The target is a DUF1320 domain-containing protein from Sulfitobacter.

Target sequence, possibly one domain of the protein: MTYATVDDLKQTIPNRDLALLTDFDGAGDTVDDSRLEAALRDGTAEVNGMISKVVALPLDNPPDMLRVACRDIAIHRLYANAGRVTETQQKLRDAAMSYLRMIRDGKVSIGDSEGGAEVEASEGAMTIEGPERVFTRDSLRRF

Starting antibody Fv, with VH and VL each numbered sequentially: VH: QVQLQESGPGLVAPSQSLSITCTVSGFSLTKSDVNWVRQPPGKGLEWLGMITNRGKTAYNSALKSRLSISKDNSKSQVFLKMNSLHTDDTARYYCARTENDGMDYWGQGTTLTVSS VL: DIVLTQSPASLSASVGETVTITCRASGNIQGYLAWYQQKQGKSPQLLVYYAFILVDGVPSRFSGSGSGTQYSLKINSLQPDDFGSYYCQHIDSYPFTFGGGTKLEIK

The two are predicted to dock like this:
Amino acid sequence: MTYATVDDLKQTIPNRDLALLTDFDGAGDTVDDSRLEAALRDGTAEVNGMISKVVALPLDNPPDMLRVACRDIAIHRLYANAGRVTETQQKLRDAAMSYLRMIRDGKVSIGDSEGGAEVEASEGAMTIEGPERVFTRDSLRRF
Amino acid sequence: QVQLQESGPGLVAPSQSLSITCTVSGFSLTKSDVNWVRQPPGKGLEWLGMITNRGKTAYNSALKSRLSISKDNSKSQVFLKMNSLHTDDTARYYCARTENDGMDYWGQGTTLTVSS
Amino acid sequence: DIVLTQSPASLSASVGETVTITCRASGNIQGYLAWYQQKQGKSPQLLVYYAFILVDGVPSRFSGSGSGTQYSLKINSLQPDDFGSYYCQHIDSYPFTFGGGTKLEIK
Repeated sequence: MTYATVDDLKQTIPNRDLALLTDFDGAGDTVDDSRLEAALRDGTAEVNGMISKVVALPLDNPPDMLRVACRDIAIHRLYANAGRVTETQQKLRDAAMSYLRMIRDGKVSIGDSEGGAEVEASEGAMTIEGPERVFTRDSLRRF
Repeated sequence: QVQLQESGPGLVAPSQSLSITCTVSGFSLTKSDVNWVRQPPGKGLEWLGMITNRGKTAYNSALKSRLSISKDNSKSQVFLKMNSLHTDDTARYYCARTENDGMDYWGQGTTLTVSS
Repeated sequence: DIVLTQSPASLSASVGETVTITCRASGNIQGYLAWYQQKQGKSPQLLVYYAFILVDGVPSRFSGSGSGTQYSLKINSLQPDDFGSYYCQHIDSYPFTFGGGTKLEIK
């Protein structure tokens, strides 16, 4: 089971790159979903590796930010395998990893039944914003 | 330091062909994509086409039959060719790098005038 | 092909005002929208990519937003250096079309 889906990848990766990232050895114009699925399994393993000491796995109802983190990690792996990581993909991965480290370090609680750590404010307490804002400098500071 | 510089003929008669060279430095054509964009006097930007780091090309749909983009990686040069010139092709022609999800470095552009 | 419709085509504003420029795509471009500033006689300069990411060195009074087919560039507290032309461009799929431009003039 993966935190994100093939459709999440297809709706995030620019259409110009889908075939290239999944079939870079050939001149193919077709998308190979098995390559997308493999990247999602790898992304899920990385998420689980970061959070397994502070949450019971598998999660019954994982928060949507884990879907976003897994999606962005998987995309980064696809671009890295093609030798084409861009600034966009790197920044999105960095934000995902920052969120996962906050969970690991007990600074963000996610949806289990017992005692996630409280969010430690760095400059003032704010609710964690949705996935589309994990990247902004202000939203990252306001957990 | 990333730089792109266009050089072209300046003035060309109608029905002839255009050849513009984009010379790049500070990055490798084997790692970045290069775009061609033009701007007629007093008008907006028009994307003409591009060549990827691996040499694949894409073109403006309306101009595709008249355009050809190629490159020489060892000379750090990208070439734009356009056939069957019209006076409407009078514009400033730019090359620009894409390494992110935007064209982050542009040349100064070169002006082409198509006039009898 | 994706058509980008920029609004307004021209805009007059005073220093210190806040302005918003919009860009509407004829189909979903998945956030792959860039904004450029072009000062008269100069090459365009990238301000924003992926709809909301500011290029390093761009002042924080600029902000991009949007998703799907609707995108905006907002300039808070206009400075004299901000006057010029602004273009949106998508890069989701070929061709990488531009919007028609917005000329921002001093009132």

All structures and binding outcomes here come from computation, not from measurement.

The first variant is VH N100G, in CDR-H3, where Asn100 packs against the target's Glu87 and hydrogen-bonds to its backbone. Predicted binding is improved. Gly100 gives up those contacts and only grazes the target's Arg16 and Thr86, so the contacts do not explain the gain. Glycine may let the loop adopt a less strained shape. N100G is carried forward.

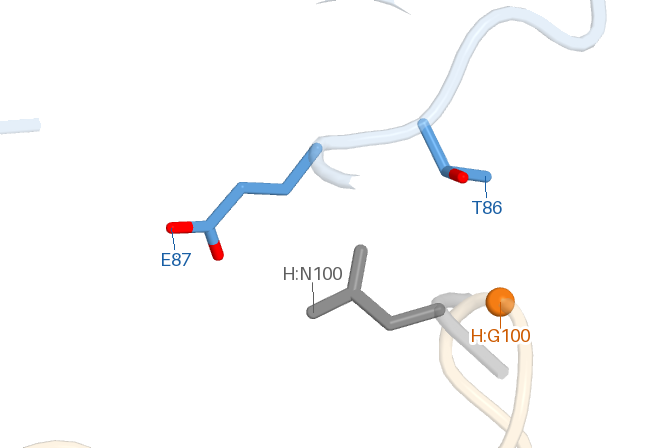
VH N100G beside the target's Thr86 and Glu87, with the old side chain in gray, the new one in orange and target residues in blue. The close-ups each come from a single predicted structure, whose polar contacts are dashed; the text counts only contacts that most of the models share.

VL D92Q changes a CDR-L3 aspartate whose backbone pairs with that of the target's Asn15 and Arg16. Asp92 also packs on Asn15 and hydrogen-bonds to both its side chain and its backbone. The modelled interaction gets weaker. Gln92 keeps most of this and adds packing on the target's Pro14, while VL Gln30 gains a bond to the target's Gln11 backbone. However, the additional bond to the Asn15 backbone is lost, suggesting that a longer, neutral side chain fits this loop less well.

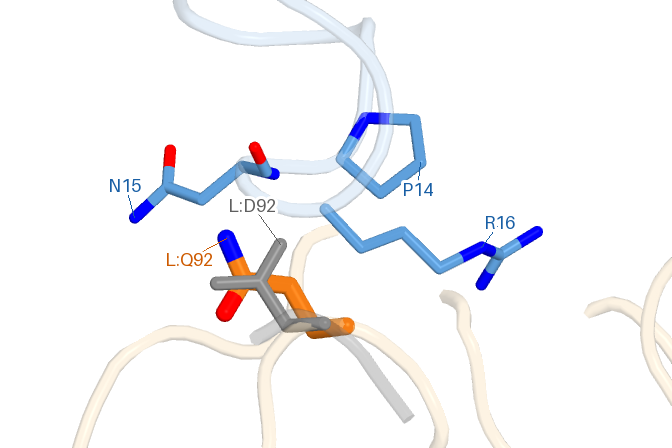
VL D92Q with the target's Pro14, Asn15 and Arg16.

VL D92N replaces the same aspartate, with its network around the target's Asn15, by an amide of nearly identical size. Predicted binding is reduced. Asn92 retains the bonds to the target backbone but loses the packing on Asn15 and the bond to its side chain. Since both amides fall short, length cannot be the whole explanation. The carboxylate probably matters, as a strong hydrogen-bond acceptor and a negative charge near the target's Arg16. Asp92 stays.

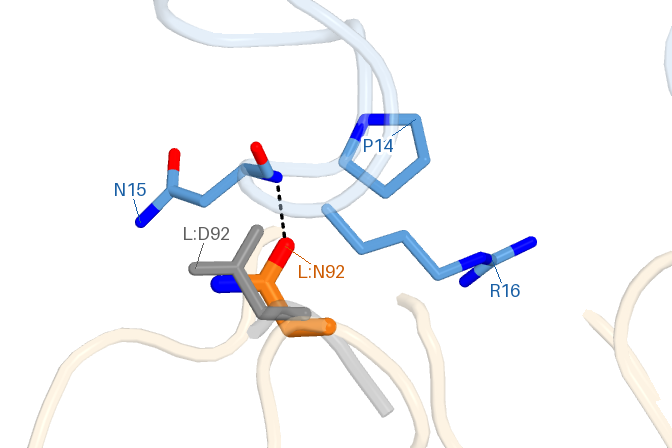
VL D92N with the target's Pro14, Asn15 and Arg16.

In CDR-L1, VL Y32V replaces a tyrosine that packs on the target's Pro14 and hydrogen-bonds to the backbone of its Thr12. The result is a weaker modelled interaction. Val32 still touches Pro14, but its side chain cannot form a hydrogen bond. The binder shifts, and VL Phe52 meets the target's Arg141. Hydrophobic contact alone appears insufficient at position 32.

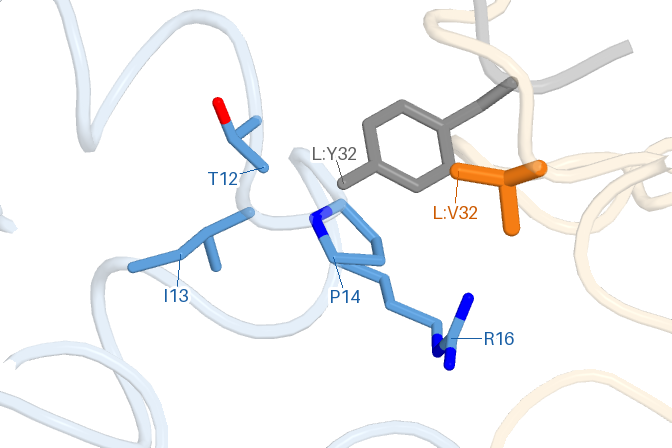
VL Y32V with the target's Thr12, Ile13, Pro14 and Arg16.

VL Y32S puts a small polar residue in place of that tyrosine, which bridges the target's Thr12 and Pro14. Predicted binding is sharply reduced, and the complex can no longer be modelled reliably enough to read its contacts. Serine has a hydroxyl, but probably lacks both the reach to bond with Thr12 and the surface to cover Pro14.

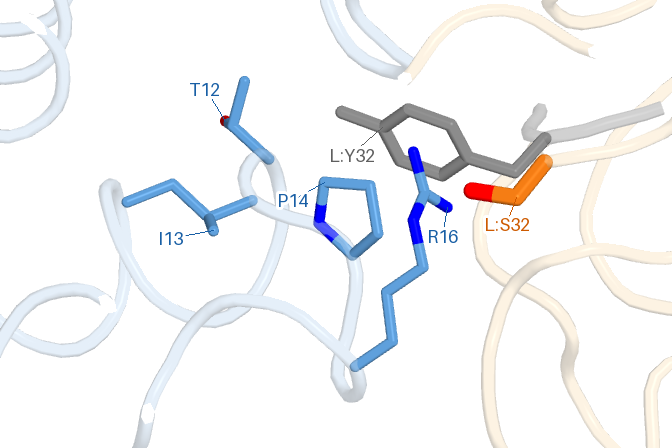
VL Y32S with the target's Thr12, Ile13, Pro14 and Arg16.

VL F52N alters a CDR-L2 phenylalanine that has no consistent contact with the target. The modelled interaction weakens. Asn52 makes no lasting contact either, but the binder moves and VH Asp101 loses its hydrogen bond to the target's Thr88. The effect seems indirect, perhaps because the ring helps position its loop. Phe52 is retained.

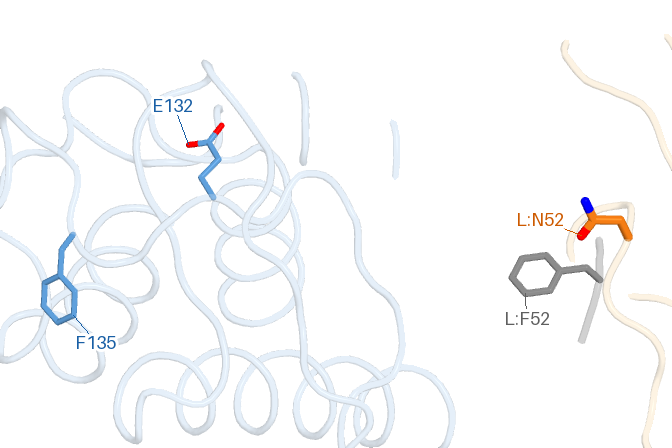
VL F52N with the target's Glu132 and Phe135.

Nearby, VL L54Y enlarges a leucine that also lacks a regular partner on the target. Predicted binding is essentially unchanged. Tyr54 packs against the target's Arg133 as the binder shifts. That contact lies outside the main site and apparently offers no net benefit, so Leu54 stays.

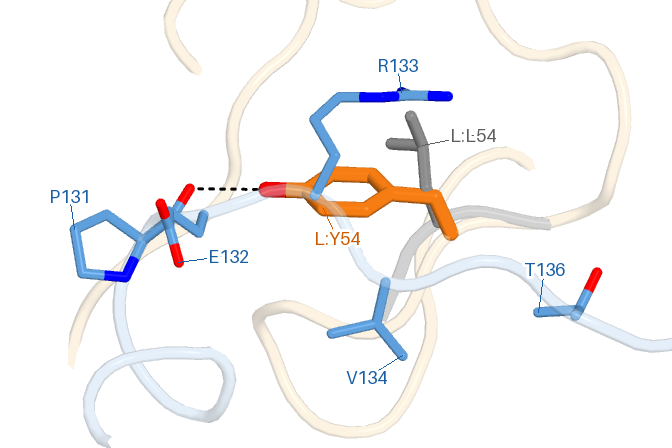
VL L54Y with the target's Pro131 through Val134 and Thr136, the old binder superimposed on the new pose.

VH K56T shortens a CDR-H2 lysine that, in the best design so far, does not consistently reach the target. The modelled interaction holds about level. Thr56 finds no partner, and although VL Phe52 now packs on the target's Arg133, this brings no evident gain. Position 56 seems to contribute little, and the lysine is kept.

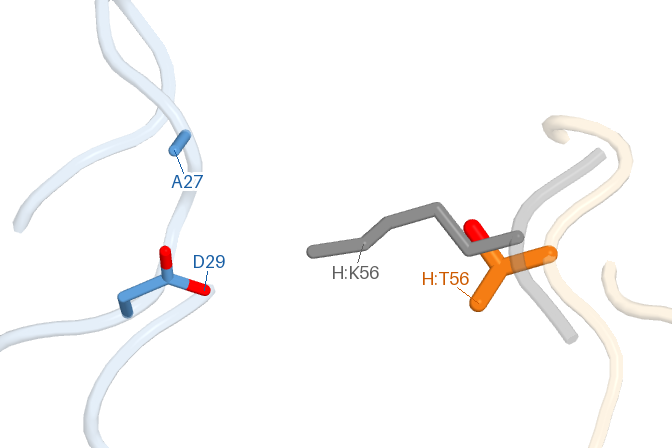
VH K56T with the target's Ala27 and Asp29.

VL Y32P substitutes proline for the tyrosine that rests on the target's Pro14 and bonds to its Thr12 backbone. Predicted binding is reduced. Pro32 keeps the packing but not the bond. VL Gln30 and Tyr50 gain bonds to the target backbone at Lys10 and Thr12, respectively, and VL Phe52 packs on the target's Leu92, while VL Tyr94 loses contact with the target's Arg16. Taken with valine and serine, this suggests that tyrosine suits the site by supplying both a broad packing surface and a far-reaching hydroxyl. Tyr32 remains.

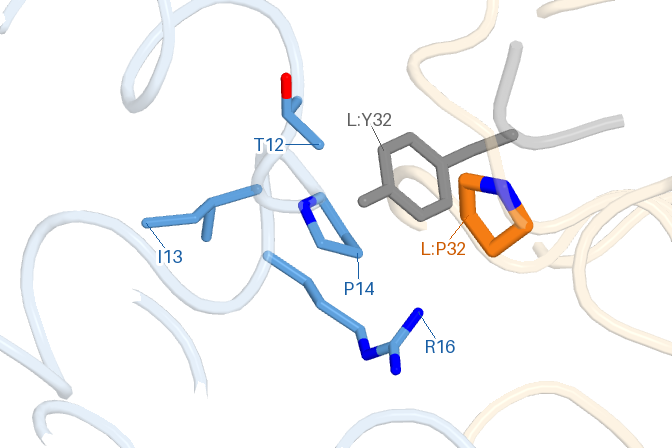
VL Y32P with the target's Thr12, Ile13, Pro14 and Arg16.

VL I91V trims a CDR-L3 isoleucine whose backbone hydrogen-bonds to the target's Arg16. The modelled interaction gets stronger. Val91 makes the same bond, so the contacts offer no explanation. Valine keeps the β-branched shape with one carbon fewer, which may ease crowding within the loop. I91V joins N100G in the best design so far.

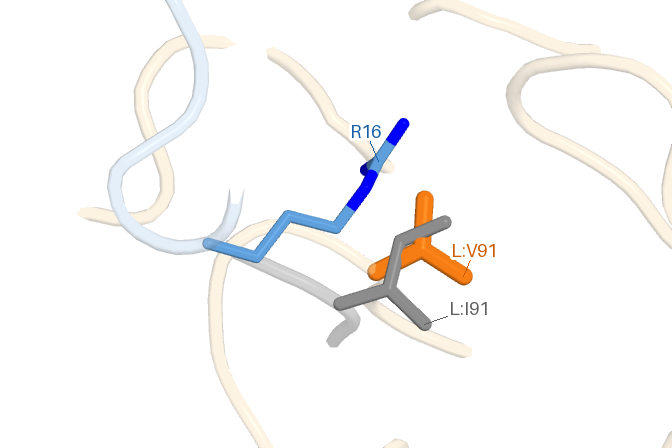
VL I91V with the target's Arg16.

VL Q30K changes a CDR-L1 glutamine that packs on the target's Gln11 and bonds to its Ile13 backbone. Predicted binding improves. Lys30 preserves both contacts and adds hydrogen bonds to the target's Lys10 backbone and to Asn15. Here a target helix ends, and helix ends of this kind expose carbonyl oxygens, likely good partners for a positive amino group on a long, flexible chain. Q30K is carried forward.

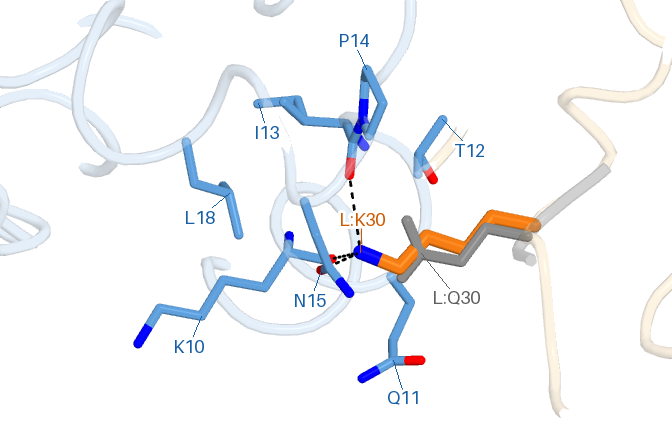
VL Q30K with the target's Lys10 through Asn15 and Leu18.

VH E99V replaces a CDR-H3 glutamate that only brushes the target's Thr86. There is no appreciable change in predicted binding. Val99 makes similarly faint contact with the target's Glu87. Neither the charge nor the hydrophobic group seems to matter much with so little engagement, and Glu99 stays.

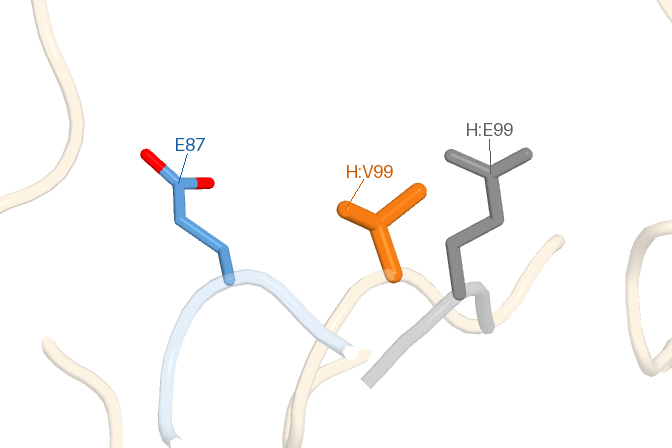
VH E99V with the target's Glu87, the old binder superimposed on the new pose.

VH K56H revisits Lys56, which in the best design so far now forms a salt bridge with the target's Asp29. The modelled interaction is about as strong as before. His56 loses the bridge and makes no lasting contact, while VL Phe52 packs on the target's Arg137. As with threonine, the lysine appears dispensable, perhaps because a flexible salt bridge competes with water. The substitution is not adopted.

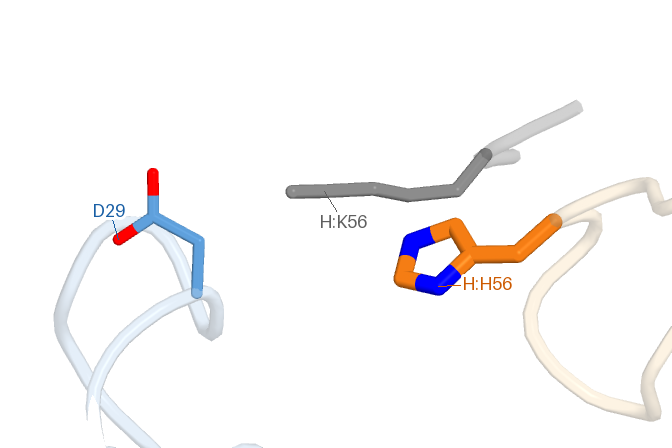
VH K56H with the target's Asp29.

VL I53S changes a CDR-L2 isoleucine that now packs on the target's Lys91. Predicted binding is reduced. Ser53 makes no consistent contact, and the binder shifts. VL Tyr49 loses its packing on the target's Glu87 and Thr88, and VL Tyr50 loses the target's Leu92. Isoleucine probably covers the hydrocarbon part of Lys91 and helps seat the neighboring tyrosines on that helix, so it is retained.

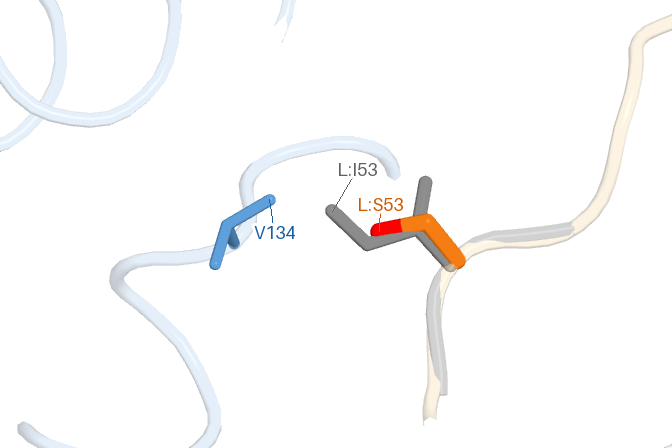
VL I53S with the target's Val134, the old binder superimposed on the new pose.

The best design overall is VH N100G + VL I91V + VL Q30K. Its predicted binding is greatly improved over the start, and its interface is modelled with confidence.

Final sequence: VH: QVQLQESGPGLVAPSQSLSITCTVSGFSLTKSDVNWVRQPPGKGLEWLGMITNRGKTAYNSALKSRLSISKDNSKSQVFLKMNSLHTDDTARYYCARTEGDGMDYWGQGTTLTVSS VL: DIVLTQSPASLSASVGETVTITCRASGNIKGYLAWYQQKQGKSPQLLVYYAFILVDGVPSRFSGSGSGTQYSLKINSLQPDDFGSYYCQHVDSYPFTFGGGTKLEIK

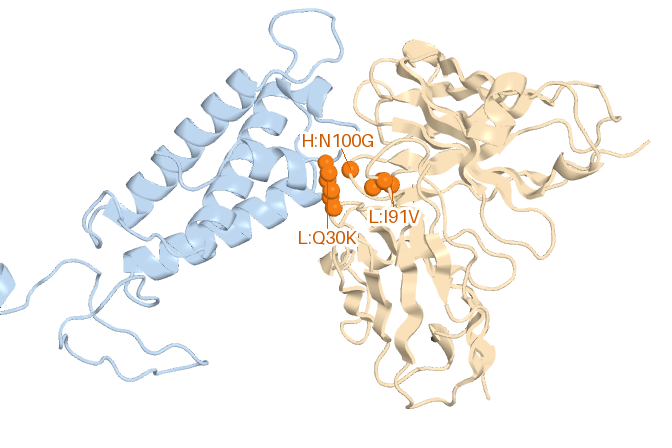
The whole final complex, with the target in pale blue, the binder in pale orange and the side chains that differ from the start as orange spheres.

The predictions favor a binder that grips two target patches. At the target's Lys10 through Arg16, they favor a long, positive donor at VL 30, tyrosine at VL 32, the compact valine at VL 91 and aspartate at VL 92. Arg16 is also held by VL Tyr94 and Phe96 and by a salt bridge from VH Asp101. At the target's Arg84 through Leu92, they favor a hydrophobic side chain at VL 53 beside VL Tyr49 and Tyr50, and glycine over asparagine at VH 100. VH Asp33 and Asn53 engage Arg84, though these, like the other unsubstituted contact residues, remain untested.

The predictions argue against shrinking VL Tyr32, neutralizing VL Asp92, or placing small polar residues at VL 52 or 53. The substitutions tried at VH 56, VH 99 and VL 54 make little difference, and added contacts with the target's Arg133 to Arg141 stretch bring no predicted gain.